Designing a nanobody against a Desulfuromonadales acylphosphatase

This site on a Desulfuromonadales acylphosphatase poses a mixed chemical problem. A helix places acidic side chains near hydrophobic ones, a neighboring strand offers backbone hydrogen bonding, and the N-terminal segment combines aromatic and polar groups. A nanobody has to accommodate these surfaces in a single pose.

Target sequence: MSCFAHQYADEDYLRVLLTIRGQVQGVSFRKQALKRALELNVSGWIKNLDDGSVQGCLEGAAPDVEELLQWCSLGPEPARVQSIESEFHDYAGEFDGFYIIYPD

Starting nanobody: QVQLVESGGGSVQAGGSLRLSCAASGNISNILILGWFRQGPGKEREGVASIITRRGRPYYTDSVKGRFTISQDNAKNTIYLQMNSLKPEDTAMYFCAGPGQTSSSSRRAVYNLYWGRGTQVTVSS

A model of the two together, with the target as the first chain:
Amino acid sequence: MSCFAHQYADEDYLRVLLTIRGQVQGVSFRKQALKRALELNVSGWIKNLDDGSVQGCLEGAAPDVEELLQWCSLGPEPARVQSIESEFHDYAGEFDGFYIIYPD
Amino acid sequence: QVQLVESGGGSVQAGGSLRLSCAASGNISNILILGWFRQGPGKEREGVASIITRRGRPYYTDSVKGRFTISQDNAKNTIYLQMNSLKPEDTAMYFCAGPGQTSSSSRRAVYNLYWGRGTQVTVSS
Repeated sequence: MSCFAHQYADEDYLRVLLTIRGQVQGVSFRKQALKRALELNVSGWIKNLDDGSVQGCLEGAAPDVEELLQWCSLGPEPARVQSIESEFHDYAGEFDGFYIIYPD
Repeated sequence: QVQLVESGGGSVQAGGSLRLSCAASGNISNILILGWFRQGPGKEREGVASIITRRGRPYYTDSVKGRFTISQDNAKNTIYLQMNSLKPEDTAMYFCAGPGQTSSSSRRAVYNLYWGRGTQVTVSS
């Protein structure tokens, strides 16, 4: 009866490409996301983009990816998240850990 | 589109309690996360609490843990923020936020912070 979406099951593995906009760089967002991802067994990567946003790719079990997304919606205390855009993709098992990607 | 309407604010003495409501309407089928944000005098907006709507999982910032409780009533498409042991530093305009619009893909969601008028909470010492 919930009106909220049920687009996957807890048993599913997810791959999510996300873009986080707001006051999200220079606030330890990537370091805290890395710590949280390792605690949740979420793999993938996170990086700063030149336009001031943060981009990431999250792979893992559905409940674990959901918890990381929930954290990302608030961010660390200094952050001011204005929007988070996510795209769901088929799980690929592409990553063996979670990494910060630095600009060239 | 999604509409979020906040209510339940007011003035209370320190140590008091208030319960805020956020009623959601419109195309809410793609909402994964709903949350509460607040803006105190002369401060930038900050997150307070959120809930994963599919599983009812709450998350709280450290400043409100143990004092505030977020919950949902799926039959009413409403989330609540029960605020106990209120302190003057909790004085703020409180906003409910959720996704603004889905993309052309049924799996894509955007968590835009729609800011309704908010509901004022004032805690006097």

All structures here are predicted, and each effect reflects a model's score for the interface, with nothing measured. Numbering is sequential along each chain rather than by an antibody scheme. Mutations are always in the binder, and each mutant is built on and compared with the incumbent, the best design so far.

Q: What does Y59L do in CDR2?

A: It is favored by the calculation and becomes the incumbent. Leucine covers the same target patch as tyrosine: Gln70, Trp71 and Leu74. An aliphatic side chain suits this surface, but the gain may arise elsewhere, as the binder's Glu46 forms a salt bridge with target Arg80 and its Leu32 reaches target Phe4.

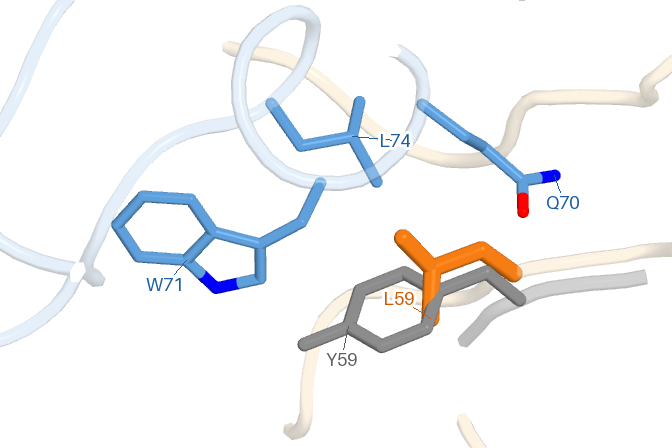
Y59L beside target Gln70, Trp71 and Leu74, with the old side chain gray, the new one orange and target residues blue. The close-ups each come from a single predicted structure, whose polar contacts are dashed; a bond that most other predictions lack is treated as absent in the text.

Q: How does N30S/N112D, in CDR1 and CDR3, compare?

A: It is superior by the score, and both mutations are carried forward. Ser30 trades asparagine's contact with target Ser2 for backbone hydrogen bonds to target Phe4 and Ala5. Where Asn112 only grazed the strand, Asp112 hydrogen bonds to target Ser83 and the Ile84 backbone, despite the like charge of nearby Glu85. Either change could be responsible.

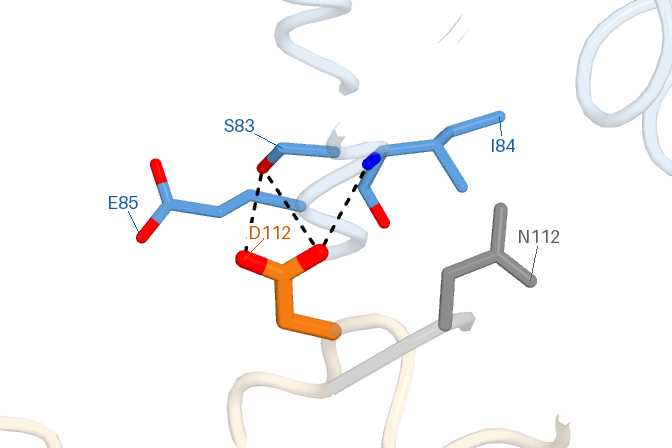
N112D near target Ser83, Ile84 and Glu85, with the old binder overlaid on the new pose.

Q: What follows from S50R/R57I in CDR2?

A: The calculation strongly disfavors it. Ser50 and Arg57 both hydrogen bonded to target Gln70, and Arg57 formed a salt bridge with target Glu67. In a different pose, Arg50 lies against target Leu74 and Ile57 has no stable partner. Losing both polar anchors plausibly dislodges the loop.

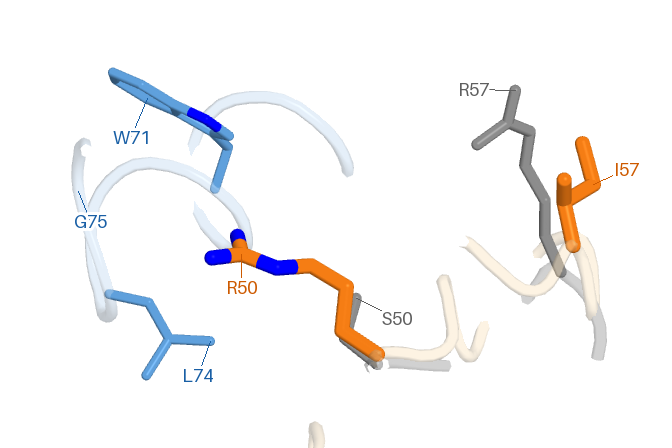
S50R/R57I near target Trp71, Leu74 and Gly75, with the old binder overlaid on the new pose.

Q: How does I51V/L59M/R108E fare?

A: It is far inferior by the score. Position 51 still only brushes target Gln70, and Met59 retains leucine's partners. The clearest change is in CDR3, where Glu108 loses arginine's hydrogen bond to target His89 and its contact with Glu87. A negative charge near that target glutamate may be unwelcome, though this is not tested alone.

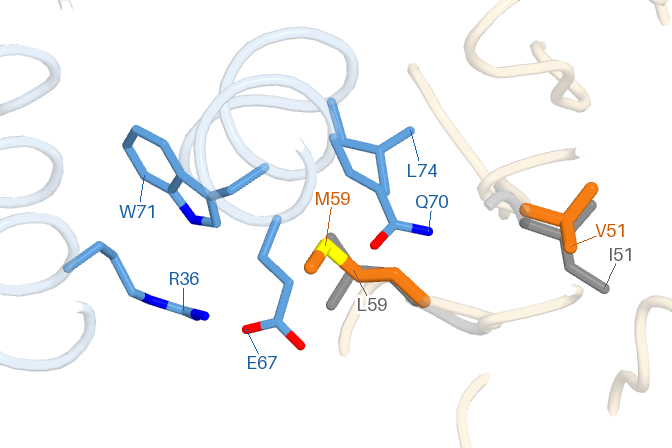
L59M and I51V near target Gln70, Trp71 and Leu74.

Q: What is the effect of S30W/L59G/V110I?

A: It is heavily disfavored, and the pose shifts. Trp30 meets target Gln7 but lacks serine's backbone bonds to Phe4 and Ala5. Gly59 has no side chain to cover the helix, and Ile110 loses valine's contact with target Glu87. All three regions appear to fit less well.

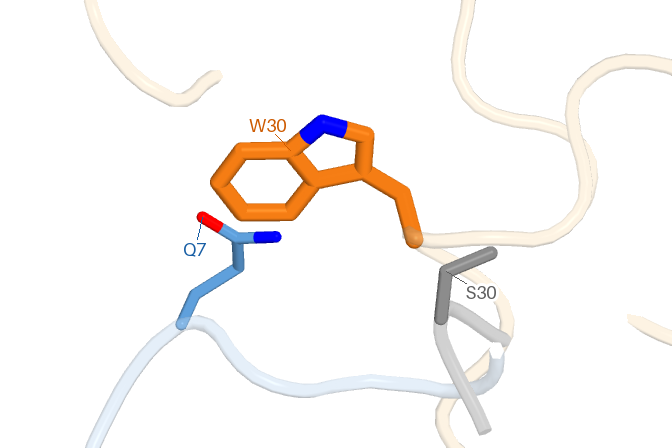
S30W beside target Gln7, with the old binder overlaid on the new pose.

Q: Does L113I in CDR3 change anything?

A: The score is essentially unchanged, so Leu113 stays. Both isomers rest against target Ser83 and Ile84, suggesting that this spot tolerates either branching pattern.

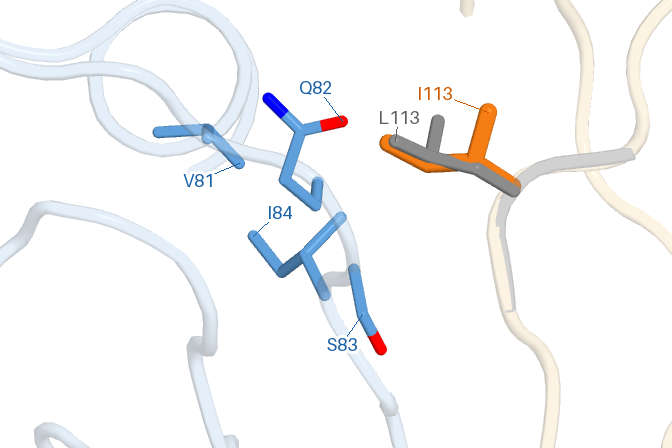
L113I beside target Ser83 and Ile84.

Q: What about S30T/R54N/R108P?

A: The calculation disfavors it. Thr30 loses serine's hold on the target's N-terminal segment. Neutral Asn54 replaces arginine's salt bridges to target Asp10 and Glu66 with a hydrogen bond to Glu66. Pro108 still touches target Glu87 but cannot donate a hydrogen bond to His89. Any of these losses could contribute.

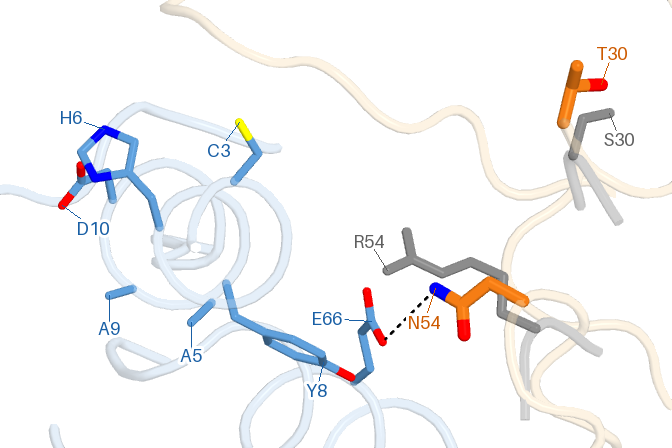
R54N and S30T near target Ala5, Tyr8, Asp10 and Glu66.

Q: Where does I31W/L32K/L113H stand?

A: It is inferior by the score. Trp31 finds no lasting partner, where isoleucine had only grazed target Ala5. Lys32 keeps target Phe4 but exchanges Glu66 for Tyr8. His113 leaves target Ser83 and Ile84 to bond with the Val81 and Gln82 backbone. The shifted pose also separates binder Arg108 from the strand, which may offset the new bonds.

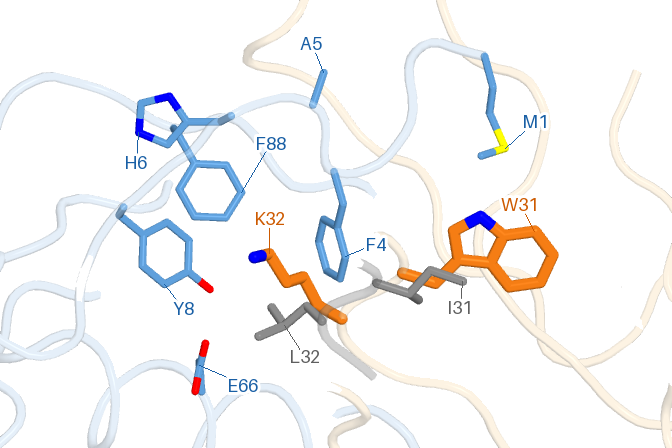
L32K and I31W near target Phe4, Ala5, Tyr8 and Glu66.

Q: What happens with R54H/L59V/L113K?

A: It is strongly disfavored, and the model cannot place the binder reliably. The mutations remove Arg54's salt-bridging group, shorten the side chain facing target Trp71 and put a charge where leucine met target Ile84. Without a dependable structure, the cause remains open.

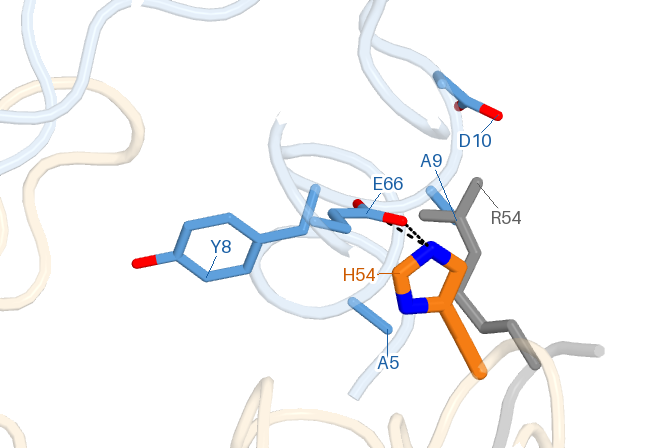
R54H with target Tyr8, Asp10 and Glu66.

Q: How does the calculation treat L32F/R57S?

A: It comes out about level, and the incumbent stays. Phe32 leaves target Phe4, keeps Glu66 and gains the hydrophobic Leu69 and Phe88. Ser57 loses the salt bridge to target Glu67 but retains a backbone hydrogen bond to Gln70, and no longer sets a positive charge near target Arg36. Gains and losses may cancel, or both mutations may matter little.

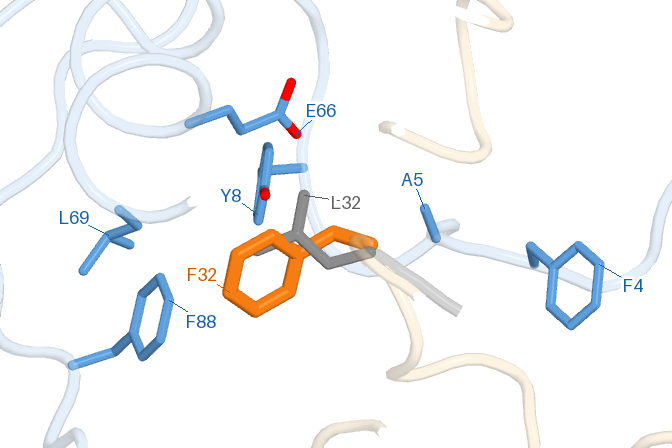
L32F near target Phe4, Glu66, Leu69 and Phe88.

Q: What results from S29L/I51G/Y111M, spanning all three CDRs?

A: The mutant is much inferior by the score. Position 29 remains marginal, and Gly51 gains a backbone hydrogen bond to target Gln70 as the pose shifts. Tyr111 touched target Phe4 and Phe88 and paired with the Ser86 backbone, whereas Met111 keeps only Phe88. Weaker strand pairing or glycine's flexibility could be the cause.

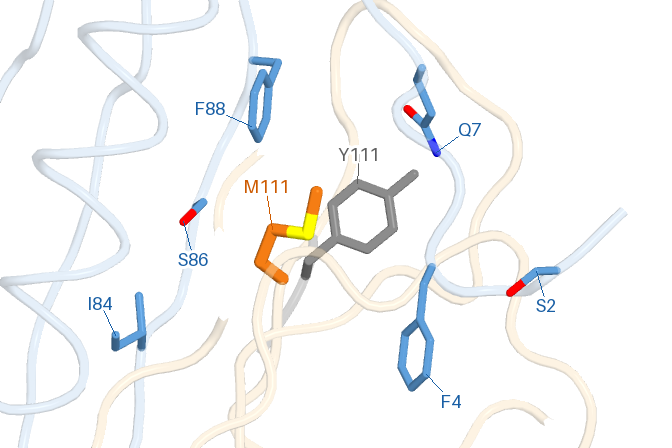
Y111M near target Phe4, Ser86 and Phe88.

Q: How does L59Y fare on this incumbent?

A: It is sharply disfavored by the calculation. Tyrosine keeps target Gln70 and Leu74 but loses Trp71 and hydrogen bonds to Arg36. The pose shifts, and binder Arg108 loses target His89. The starting design's tyrosine did reach Trp71, so the fit seems to depend on the surrounding binder.

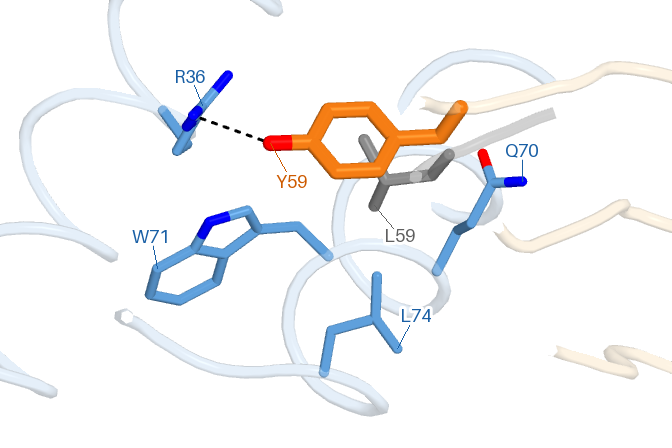
L59Y near target Arg36, Gln70, Trp71 and Leu74.

Q: What does Q101T do in CDR3?

A: It is inferior by the score. Glutamine hydrogen bonded to target Ser2, while threonine makes no persistent contact, probably because it is too short. Binder Arg108 also loses its bond to target His89.

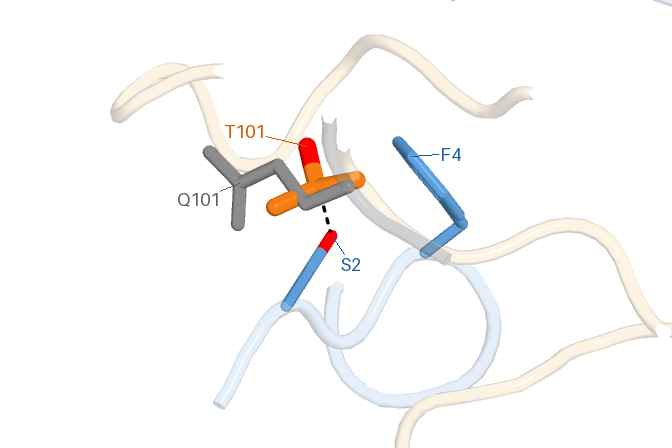
Q101T near target Ser2 and Phe4.

Q: And D112S, in the same loop?

A: The calculation disfavors it. Serine only skims target Ile84 and Glu85, losing aspartate's hydrogen bonds to Ser83 and the Ile84 backbone. This single mutation suggests that the carboxylate's bonds outweigh any repulsion from Glu85.

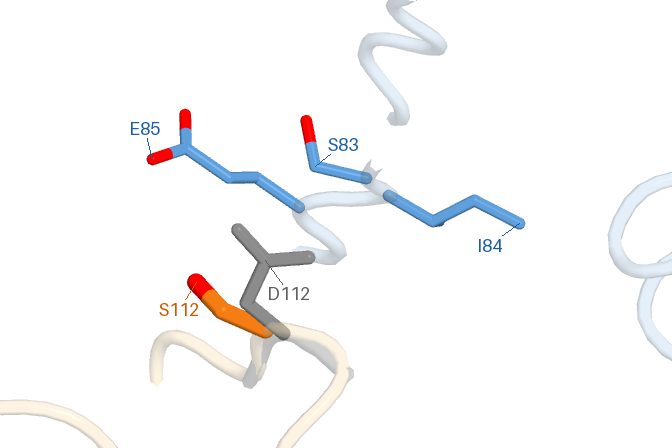
D112S beside target Ser83, Ile84 and Glu85.

Q: How does Y111W/D112N compare?

A: It is far inferior by the score. Trp111 moves from target Phe4 and Phe88 to Leu69, Ser73 and Ile84, pairing with the backbone of Ile84 instead of Ser86. Asn112 lacks aspartate's hydrogen bonds. CDR3 appears to slip along the strand, which either mutation could provoke.

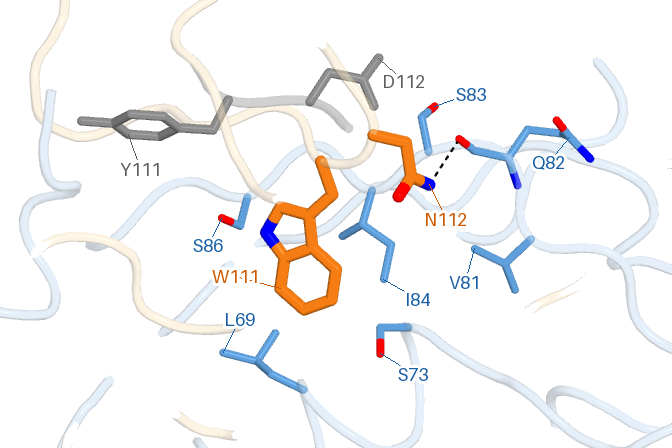
Y111W/D112N near target Leu69, Ser73, Ser83, Ile84 and Ser86, with the old binder overlaid on the new pose.

Q: What is the outcome of L59R?

A: It is heavily disfavored, and no trustworthy pose emerges. Leucine sat against target Trp71 and Leu74. Arginine would bring a charge to that hydrophobic patch, close to target Arg36, a likely chemical mismatch.

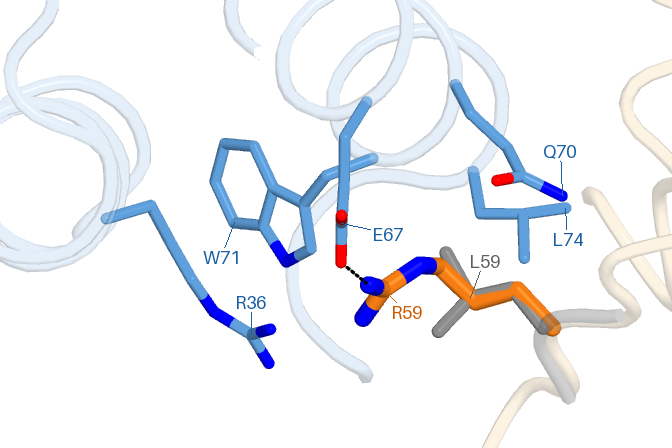
L59R with target Arg36, Gln70, Trp71 and Leu74.

Q: How does S29N/S30L/R57N turn out?

A: The calculation strongly disfavors it. Asn29 gains a backbone hydrogen bond to target Gln7, but Leu30 loses serine's pairing with target Phe4 and Ala5. Asn57 reduces the salt bridge with target Glu67 to a hydrogen bond. Since L32F/R57S gave up that bridge without net cost, position 30 is a reasonable suspect.

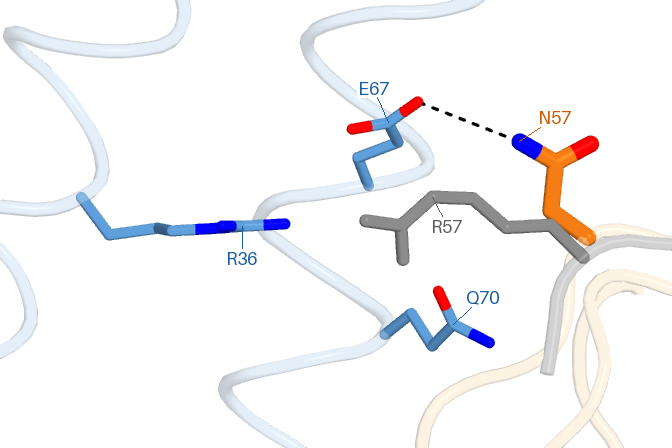
R57N near target Arg36, Glu67 and Gln70.

Q: What does L59Y/P99L/G100A do?

A: It is superior by the score and becomes the incumbent. Tyr59 covers target Gln70, Trp71 and Leu74, as leucine did. In CDR3, Leu99 adds hydrophobic contact with target Leu69, where proline had no steady partner. Ala100, like glycine, makes no consistent contact. Because L59Y alone was strongly disfavored, one or both CDR3 mutations apparently change how tyrosine is accommodated.

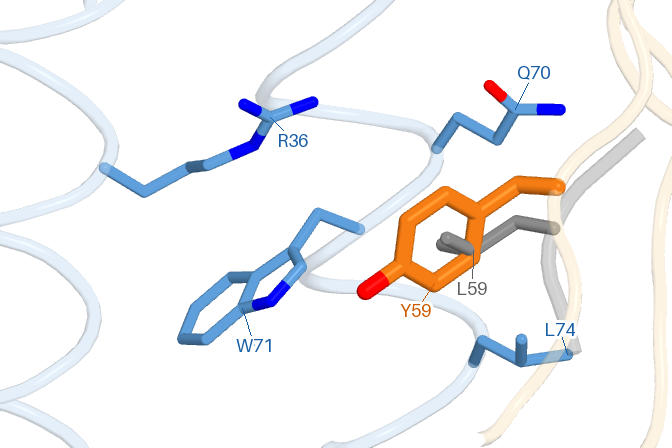
L59Y near target Arg36, Gln70, Trp71 and Leu74.

This design is the best overall, far superior to the start by the score, with a confidently predicted interface. It carries N30S/P99L/G100A/N112D, and position 59 is tyrosine again.

Final nanobody: QVQLVESGGGSVQAGGSLRLSCAASGNISSILILGWFRQGPGKEREGVASIITRRGRPYYTDSVKGRFTISQDNAKNTIYLQMNSLKPEDTAMYFCAGLAQTSSSSRRAVYDLYWGRGTQVTVSS

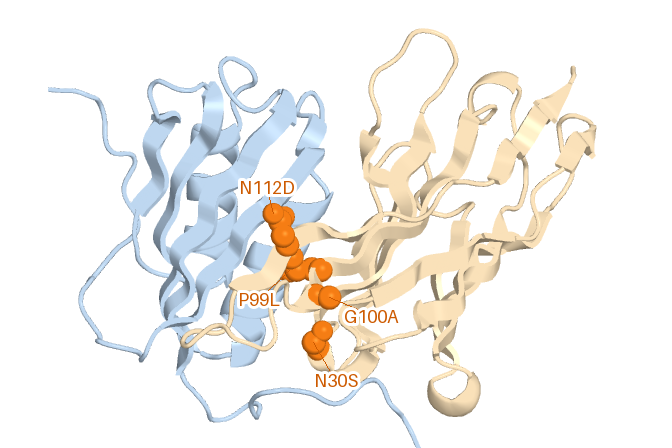
The final complex, with the target pale blue, the binder pale orange and side chains that differ from the start as orange spheres.

On the target's helix, the predictions favor hydrophobic coverage beside polar anchors. Binder position 59 covers Trp71 and Leu74 with leucine or, alongside Leu99 and Ala100, tyrosine. Binder Ile33 and Leu99 meet target Leu69, Ser50 hydrogen bonds to target Gln70, and arginines 54, 55 and 57 face the target's acidic Asp10, Glu66 and Glu67. Arg57 appears replaceable in at least one context.

Along the target's strand, the favored CDR3 has Asp112 accepting backbone hydrogen bonds, Tyr111 pairing with target Ser86, Arg108 reaching target His89, and leucine or isoleucine at 113. Glutamine is preferred to threonine at binder position 101, and serine at 30 accompanies the best designs, although neither is a steady contact in the final model.

The predictions argue most directly against arginine at binder position 59 and serine at 112. Larger residues at 30, replacements for Tyr111 and loss of Arg54 or Arg108 also accompany poorer outcomes, but only in combinations, so those cautions are less certain.